Q: Which surface of the target does this minibinder cover?

A: The target is ADP-ribose pyrophosphatase from Actinomycetes, and the site spans a helix, nearby strands and their adjoining loops. All structures and outcomes here are predictions, with no experiment behind them.

Q: This is the target sequence: MTAHVVDEWGGGWTRLNSDVKFASGWFEVRRDETRRPDGSVGHYDHVLAPPAVTVLAVNDGREVAVTRQWIYTHEEPQWRLPAGRIDQRDHTPEAAARRELAEETGVVARRWTGLGAINCADSLSNHRDHAFLATGLTLGENDLEPGEADLEVHWFPAGQLVGMTLEGQLPHAGSTFAVLSAKVRGLL

And this is the 90-residue starting binder: RDFGFEVEERDDGSTSFFYKDDDGNAIVVFAVIVDDDDDDDDYYADVVLYLFALVGGEADFLPAELENVDLDDLEELAEDFVDAYLEARQ

This is the structural model for those sequences.
Amino acid sequence: MTAHVVDEWGGGWTRLNSDVKFASGWFEVRRDETRRPDGSVGHYDHVLAPPAVTVLAVNDGREVAVTRQWIYTHEEPQWRLPAGRIDQRDHTPEAAARRELAEETGVVARRWTGLGAINCADSLSNHRDHAFLATGLTLGENDLEPGEADLEVHWFPAGQLVGMTLEGQLPHAGSTFAVLSAKVRGLL
Amino acid sequence: RDFGFEVEERDDGSTSFFYKDDDGNAIVVFAVIVDDDDDDDDYYADVVLYLFALVGGEADFLPAELENVDLDDLEELAEDFVDAYLEARQ
């Protein structure tokens, strides 16, 4: 038996119609006709996108695996934690996190702790990032996707990474959330 | 074969089976219950085993979907999966 969680609170919004304006294998863009909480009718444009995972991988020396890669949408290189989308192979966010860590960094981790999830642009998209702490690391070769061919893995002392995060040097939302959540919880 | 897994059972019902040898090879089998029918006793469930392996410096990721698994057999199934994987690499 599959249990369904139903959100009973609608917040005063009614979806009257929903048109897919663009769809790819990566996301959908929809234009909905809605009745707003004040009763007025209008359009709401939004993005349906699969969730993602972000991994804070810490070795026994308290160094963190950090990736450097060109981020297409921002046209810049960025420091990020290992991250990627959840797809149909992944039956849980943790399964996706384990896979993405291995693919991007070649790292397999013995111990995993969930750090929670964050909505990255929640008025625009249902996209959500699930963060994990990974420890007990073993290193191997990575297996990069074509869009990640320039990806480099660097190891930063945890204290330096926290400082970089507070200075805005990890602009990826899942990376900032993972680092600061773990730090505040005493896990980093 | 008995790998002497380090086993971690999670609150969400998943289990990891971790093996590392002296040569730097590491294998994790991560077991997830994916179809939890009304018969929520320990007789049967559908399970996915995810094998993550670092062997000879090479990483592999292999899912295996299993139906009607006795959850008391998960460690034995993980051992069988690792054995099959290692044999296939030879």
């Amino acid at each position: 038996m599959t249990a369904h969680v139903v959100d009973e609170w609608g917040g005063g919004w009614t979806r009257l119609n929903s048109d897919v304006k663009f769809a790819s294998g990566w996301f959908e863009v929809r234009r909905d006709e809605t009745r707003r909480p004040d009763g007025s009718v209008g359009h709401y444009d939004h993005v349906l996108a699969p969730p993602a995972v972000t991994v804070l991988a810490v070795n026994d020396g308290r160094e963190v695996a950090v990736t450097r890669q060109w981020i297409y949408t921002h046209e810049e290189p960025q420091w990020r934690l290992p991250a990627g989308r959840i797809d149909q192979r992944d039956h849980t966010p943790e399964a996706a996190a384990r896979r993405e860590l291995a693919e991007e960094t070649g790292v397999v981790a013995r111990r995993w702790t969930g750090l929670g999830a964050i909505n990255c642009a929640d008025s625009l998209s249902n996209h959500r990032d699930h963060a994990f702490l990974a420890t007990g690391l073993t290193l191997g070769e990575n297996d990069l996707e074509p869009g990640e061919a320039d990806l480099e893995v660097h190891w930063f002392p945890a204290g330096q990474l926290v400082g970089m995060t507070l200075e805005g040097q990890l602009p990826h939302a899942g990376s900032t959330f993972a680092v600061l959540s773990a730090k505040v919880r005493g896990l980093l | 074969r008995d790998f002497g897994f380090e086993v971690e059972e999670r609150d969400d019902g998943s289990t990891s089976f971790f093996y590392k040898d002296d040569d730097g090879n590491a294998i994790v089998v991560f077991a997830v219950i994916v179809d939890d029918d009304d018969d929520d006793d320990d007789y049967y469930a559908d399970v996915v085993l995810y094998l993550f392996a670092l062997v000879g410096g090479e990483a592999d990721f292999l899912p295996a979907e299993l139906e009607n698994v006795d959850l008391d057999d998960l460690e034995e199934l993980a051992e069988d999966f690792v054995d099959a994987y290692l044999e296939a690499r030879q």

Each mutant is compared with its parent, the best design so far. What does L54V do?

A: L54 lies on the binder's fourth strand, but the starting design cannot be placed reliably on the target, so its contacts are unknown. With valine, the modelled interaction gets much stronger, and this mutant becomes the parent. V54 nestles against the target's V108, T138, L139 and G140. A compact, beta-branched side chain suits a strand and probably fits this patch better than the longer leucine.

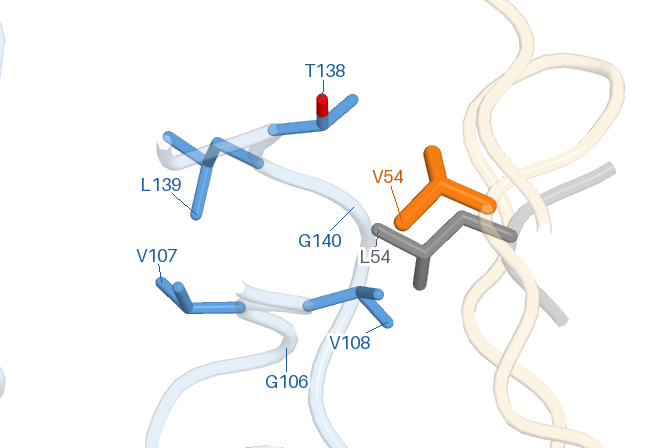
L54V near target V108, T138, L139 and G140, with the old side chain gray, the new one orange and target residues blue. In every panel, a dashed line is a polar contact in that particular model; the description keeps to bonds found in a majority of the models.

Q: What about S16D, on the second strand?

A: S16 only grazes the target's R98 and R110. The change is predicted to stabilize the complex and is kept. D16 forms a salt bridge with R98, which likely outweighs some costs elsewhere: binder D12 now sits near the similarly charged target E94, and binder V28 and V32 lose touch with target V108 and T92, respectively.

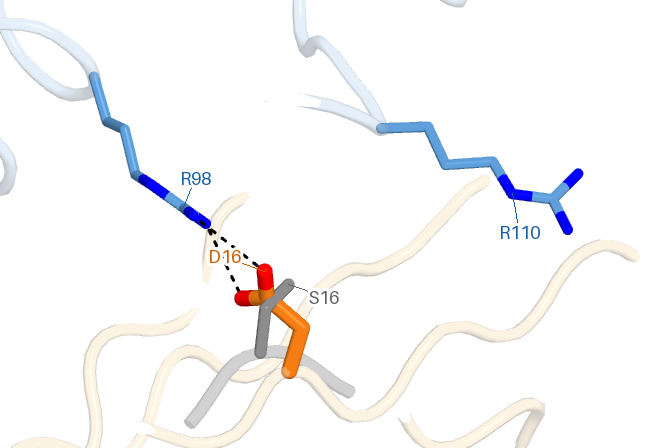
S16D with target R98 and R110.

Q: How does F30E fare?

A: F30, on the third strand, rests against E94, A95 and R98 of the target helix. The modelled interaction gets much weaker, so F30 stays. E30 keeps contact with R98 and forms a salt bridge to it, but leaves A95 and brings negative charge close to E94. The new ion pair apparently cannot repay that repulsion and the loss of the ring's broad nonpolar surface.

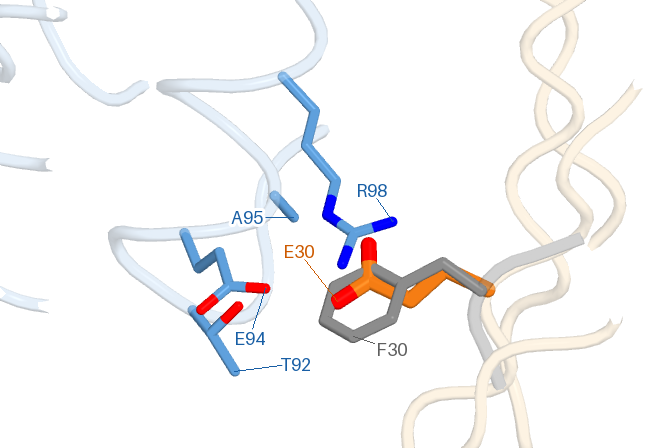
F30E with target T92, E94, A95 and R98.

Q: And A26V, on the same strand?

A: A26 touches the target's T138. The predicted interaction is essentially unchanged, and the parent is retained. V26 meets the same threonine, while binder A59 picks up target G140, but the extra contact seems to add little.

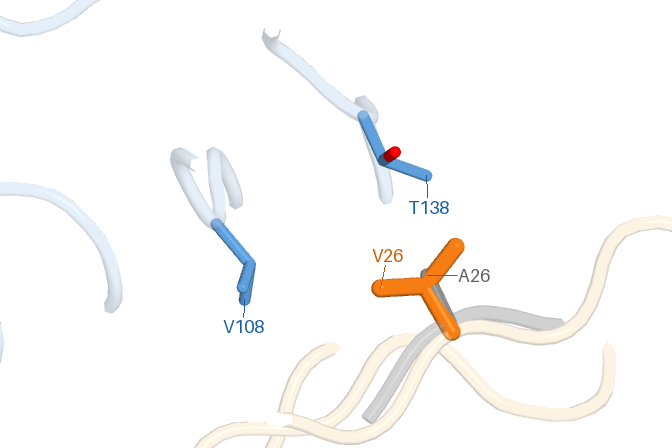
A26V with target V108 and T138.

Q: What happens with Y50F?

A: Y50, on the fourth strand, hydrogen-bonds to the backbone of target R89 and H91 and leans on A95. Removing its hydroxyl is predicted to destabilize the complex greatly, so the change is dropped. F50 lies against target D90 and A95, but the hydrogen bonds are gone. Elsewhere, binder V28 regains target V108, and binder D16 approaches the negative target E94. The hydroxyl probably anchors this target loop in a way that packing cannot replace.

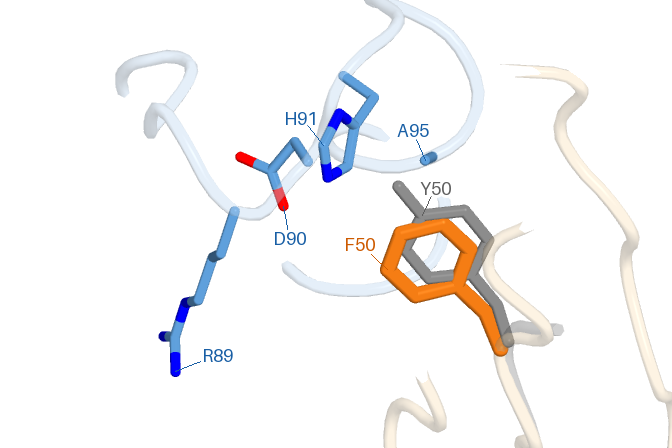
Y50F with target R89, D90, H91 and A95.

Q: What does V34I do?

A: V34, on the third strand, contacts H91 in that target loop. The modelled interaction stays about level, and valine remains. I34 touches the same histidine, so its extra carbon appears to be tolerated without finding a new partner.

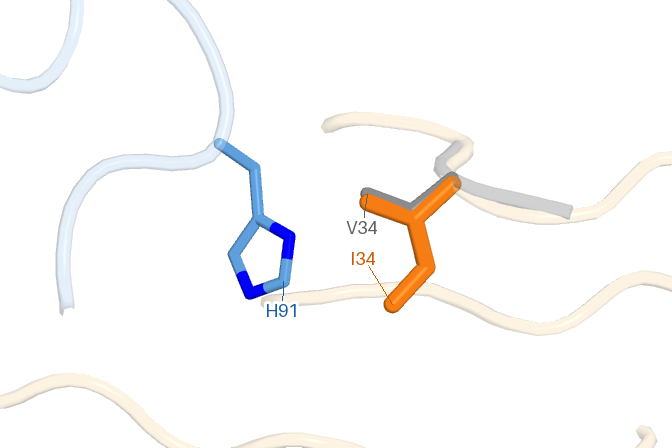
V34I with target H91.

Q: What about E6Y, on the first strand?

A: E6 makes a salt bridge with the target's R110. With tyrosine, the modelled interaction gets far weaker, and the parent keeps E6. Y6 lies along R110 and hydrogen-bonds to it, and binder A59 gains target G140. A neutral hydrogen bond, even with added packing, seems a poor substitute for an opposite charge beside this arginine.

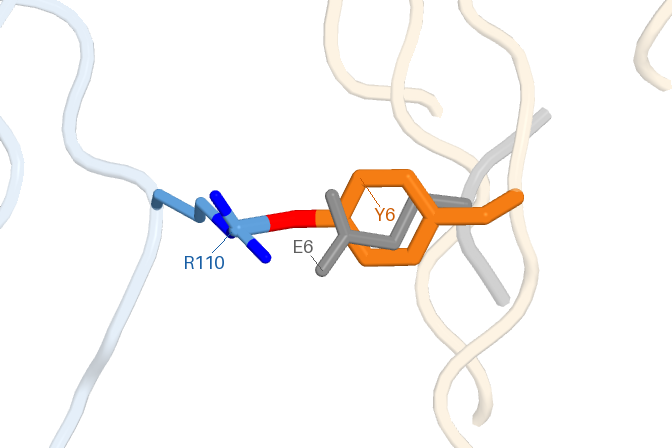
E6Y with target R110.

Q: How do F18E, V34L and V48S fare together?

A: F18, on the second strand, lies against target R110, while V34 and V48, on the third and fourth, both meet target H91. The combination is predicted to destabilize the complex severely, and none of it is kept. E18 still contacts R110 and adds a salt bridge, L34 stays on H91, and S48 hardly reaches it. Losing the ring against the arginine or the nonpolar cover on the histidine could be responsible, but the effects cannot be separated.

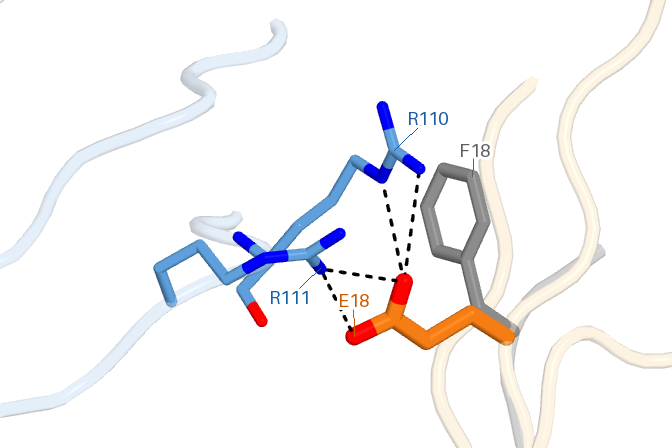
F18E with target R110 and R111.

Q: And D16E with V48Q and F52I?

A: D16 pairs with target R98, V48 touches target H91, and F52, on the fourth strand, spans target R98, R99 and V108. The modelled interaction gets much weaker, so the parent stands. E16 preserves the salt bridge and reaches target R110, Q48 adds a hydrogen bond to H91, and binder V32 recovers target T92. I52 holds R98 and V108 but loses R99. The smaller isoleucine may leave a gap, although either accompanying change could also contribute.

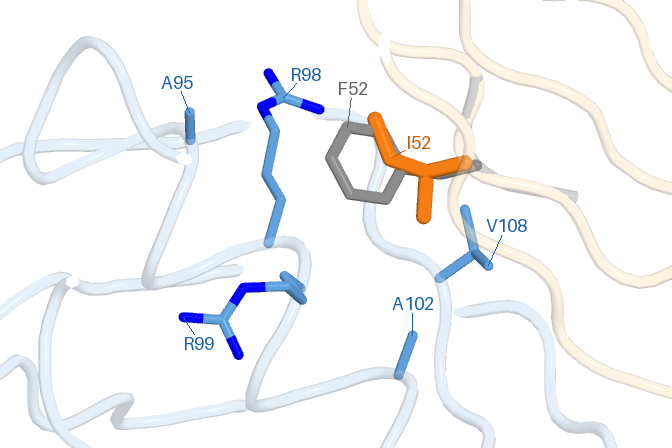
F52I with target A95, R98, R99, A102 and V108.

Q: What comes of V69I?

A: V69 sits in a binder loop and has no lasting contact with the target. Predicted stability is about the same, and the change is not adopted. I69 finds no consistent partner either, which is probably why it matters so little.

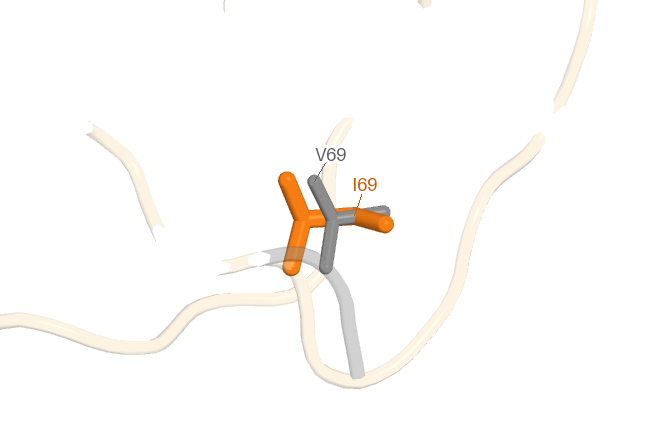
V69I, with no target residue near enough to be drawn.

Q: What does F52W do?

A: F52 is the ring lying against target R98, R99 and V108. Tryptophan is predicted to destabilize the complex greatly, so phenylalanine stays. Yet W52 keeps those partners and adds a hydrogen bond to the R98 backbone, and binder V28 regains V108. The contacts do not explain the loss, though the larger ring may be hard to accommodate.

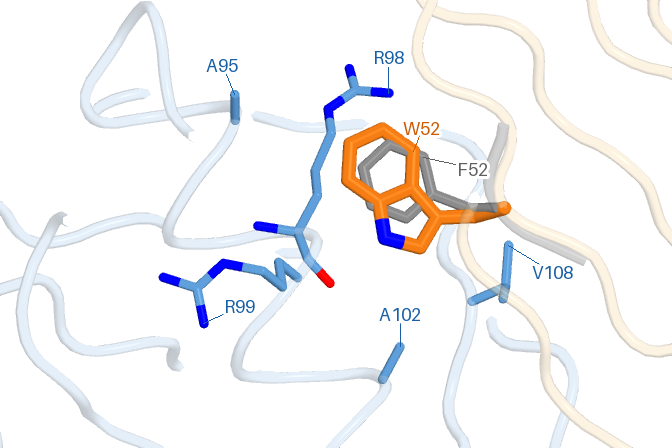
F52W with target A95, R98, R99, A102 and V108.

Q: How about F61M, on the fifth strand?

A: F61 rests on the target's R99. The modelled interaction hardly shifts, leaving the parent in place. M61 keeps R99 and also reaches target A102 and E103. That wider reach may simply balance the loss of a rigid ring.

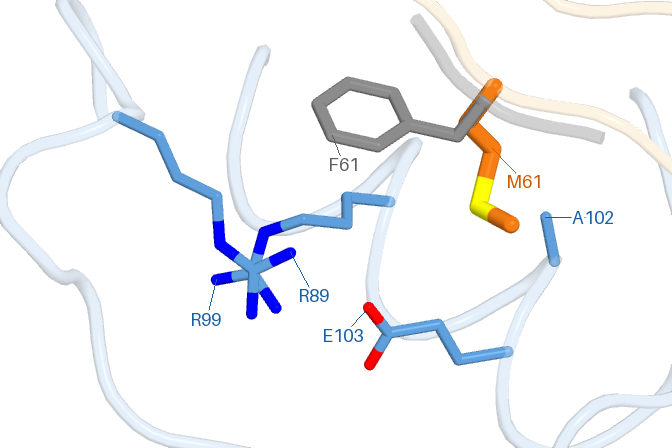
F61M with target R89, R99, A102 and E103.

Q: And A59V, nearby on that strand?

A: A59 touches target G106, and its backbone hydrogen-bonds to that of target E141. The prediction shows no real difference, so alanine is retained. V59 contacts target A102, G106 and G140, but the backbone bond no longer appears. Added packing and lost hydrogen bonding may roughly cancel.

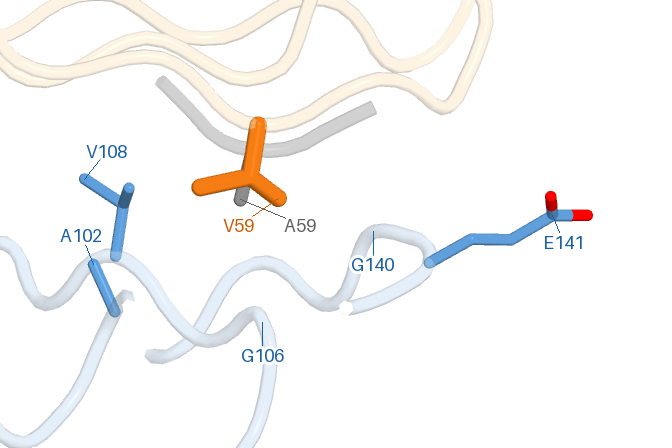
A59V with target A102, G106, G140 and E141.

Q: What happens when A26V, F61V and P63E are combined?

A: A26 touches target T138 and F61 touches target R99, while P63, on the fifth strand, has no persistent target partner. The modelled interaction gets stronger, and this mutant becomes the parent. V26 and V61 keep their predecessors' partners, E63 lies against target R89, and binder A59 gains target G140. Valine in place of phenylalanine and the removal of proline may favor a regular strand, and glutamate may suit the nearby arginine, though no salt bridge appears. A26V alone made little difference, but no single change can be credited here.

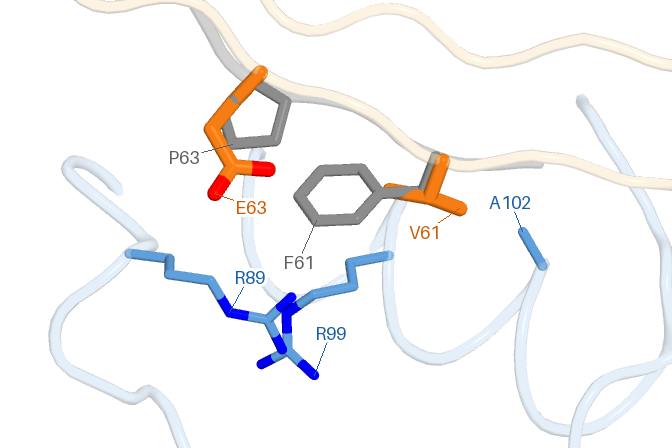
F61V and P63E with target R89, R99 and A102.

Q: What about F18L, F30L and E63K together?

A: In the parent, F18 meets target R110, F30 covers target E94, A95 and R98, and E63 contacts target R89. These changes are predicted to destabilize the complex and are discarded. L18 stays on R110, L30 keeps A95 and R98 but loses E94, and K63 only brushes R89. The binder's E6 also loses its salt bridge to R110, and its K20 now sits close to that arginine. Smaller nonpolar surfaces and poorer charge matching are both plausible causes.

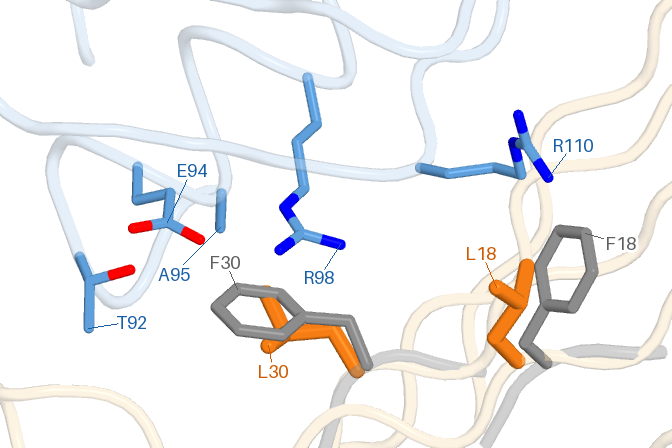
F30L and F18L with target E94, A95, R98 and R110.

Q: Which design comes out best overall?

A: The one carrying S16D, A26V, L54V, F61V and P63E. Its interface is predicted with confidence, and its modelled interaction is far stronger than the starting design's.

Its sequence is: RDFGFEVEERDDGSTDFFYKDDDGNVIVVFAVIVDDDDDDDDYYADVVLYLFAVVGGEADVLEAELENVDLDDLEELAEDFVDAYLEARQ

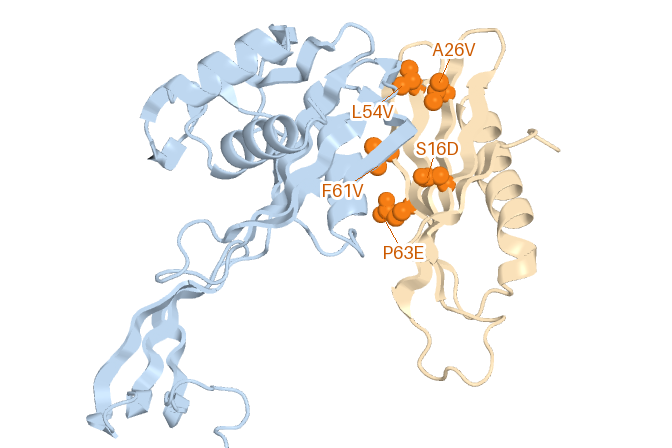
The whole final complex, with the target pale blue, the binder pale orange and side chains that differ from the start as orange spheres.

Q: What does this target want from a binder?

A: The predictions favor a sheet with a closely fitted nonpolar center. On the binder, that means valine at 54 against target V108 and T138 to G140, phenylalanines at 30 and 52 against the helix, and tyrosine at 50 to hydrogen-bond to the loop backbone. Around these, they favor acids facing arginines, with binder E6 at target R110 and binder D16 at target R98. The final model also pairs binder R10 with target E94, and the backbones of binder G57 and A59 with target E141.

Binder F18, V48, V61 and E63 are reasonable choices, though the evidence comes only from combined changes. Positions 26, 34, 59, 61 and 69 tolerate the nonpolar swaps tried singly. The predictions argue against an acid at 30 beside target E94, tryptophan at 52, removing the hydroxyl at 50, or trading the charge at 6 for an aromatic ring.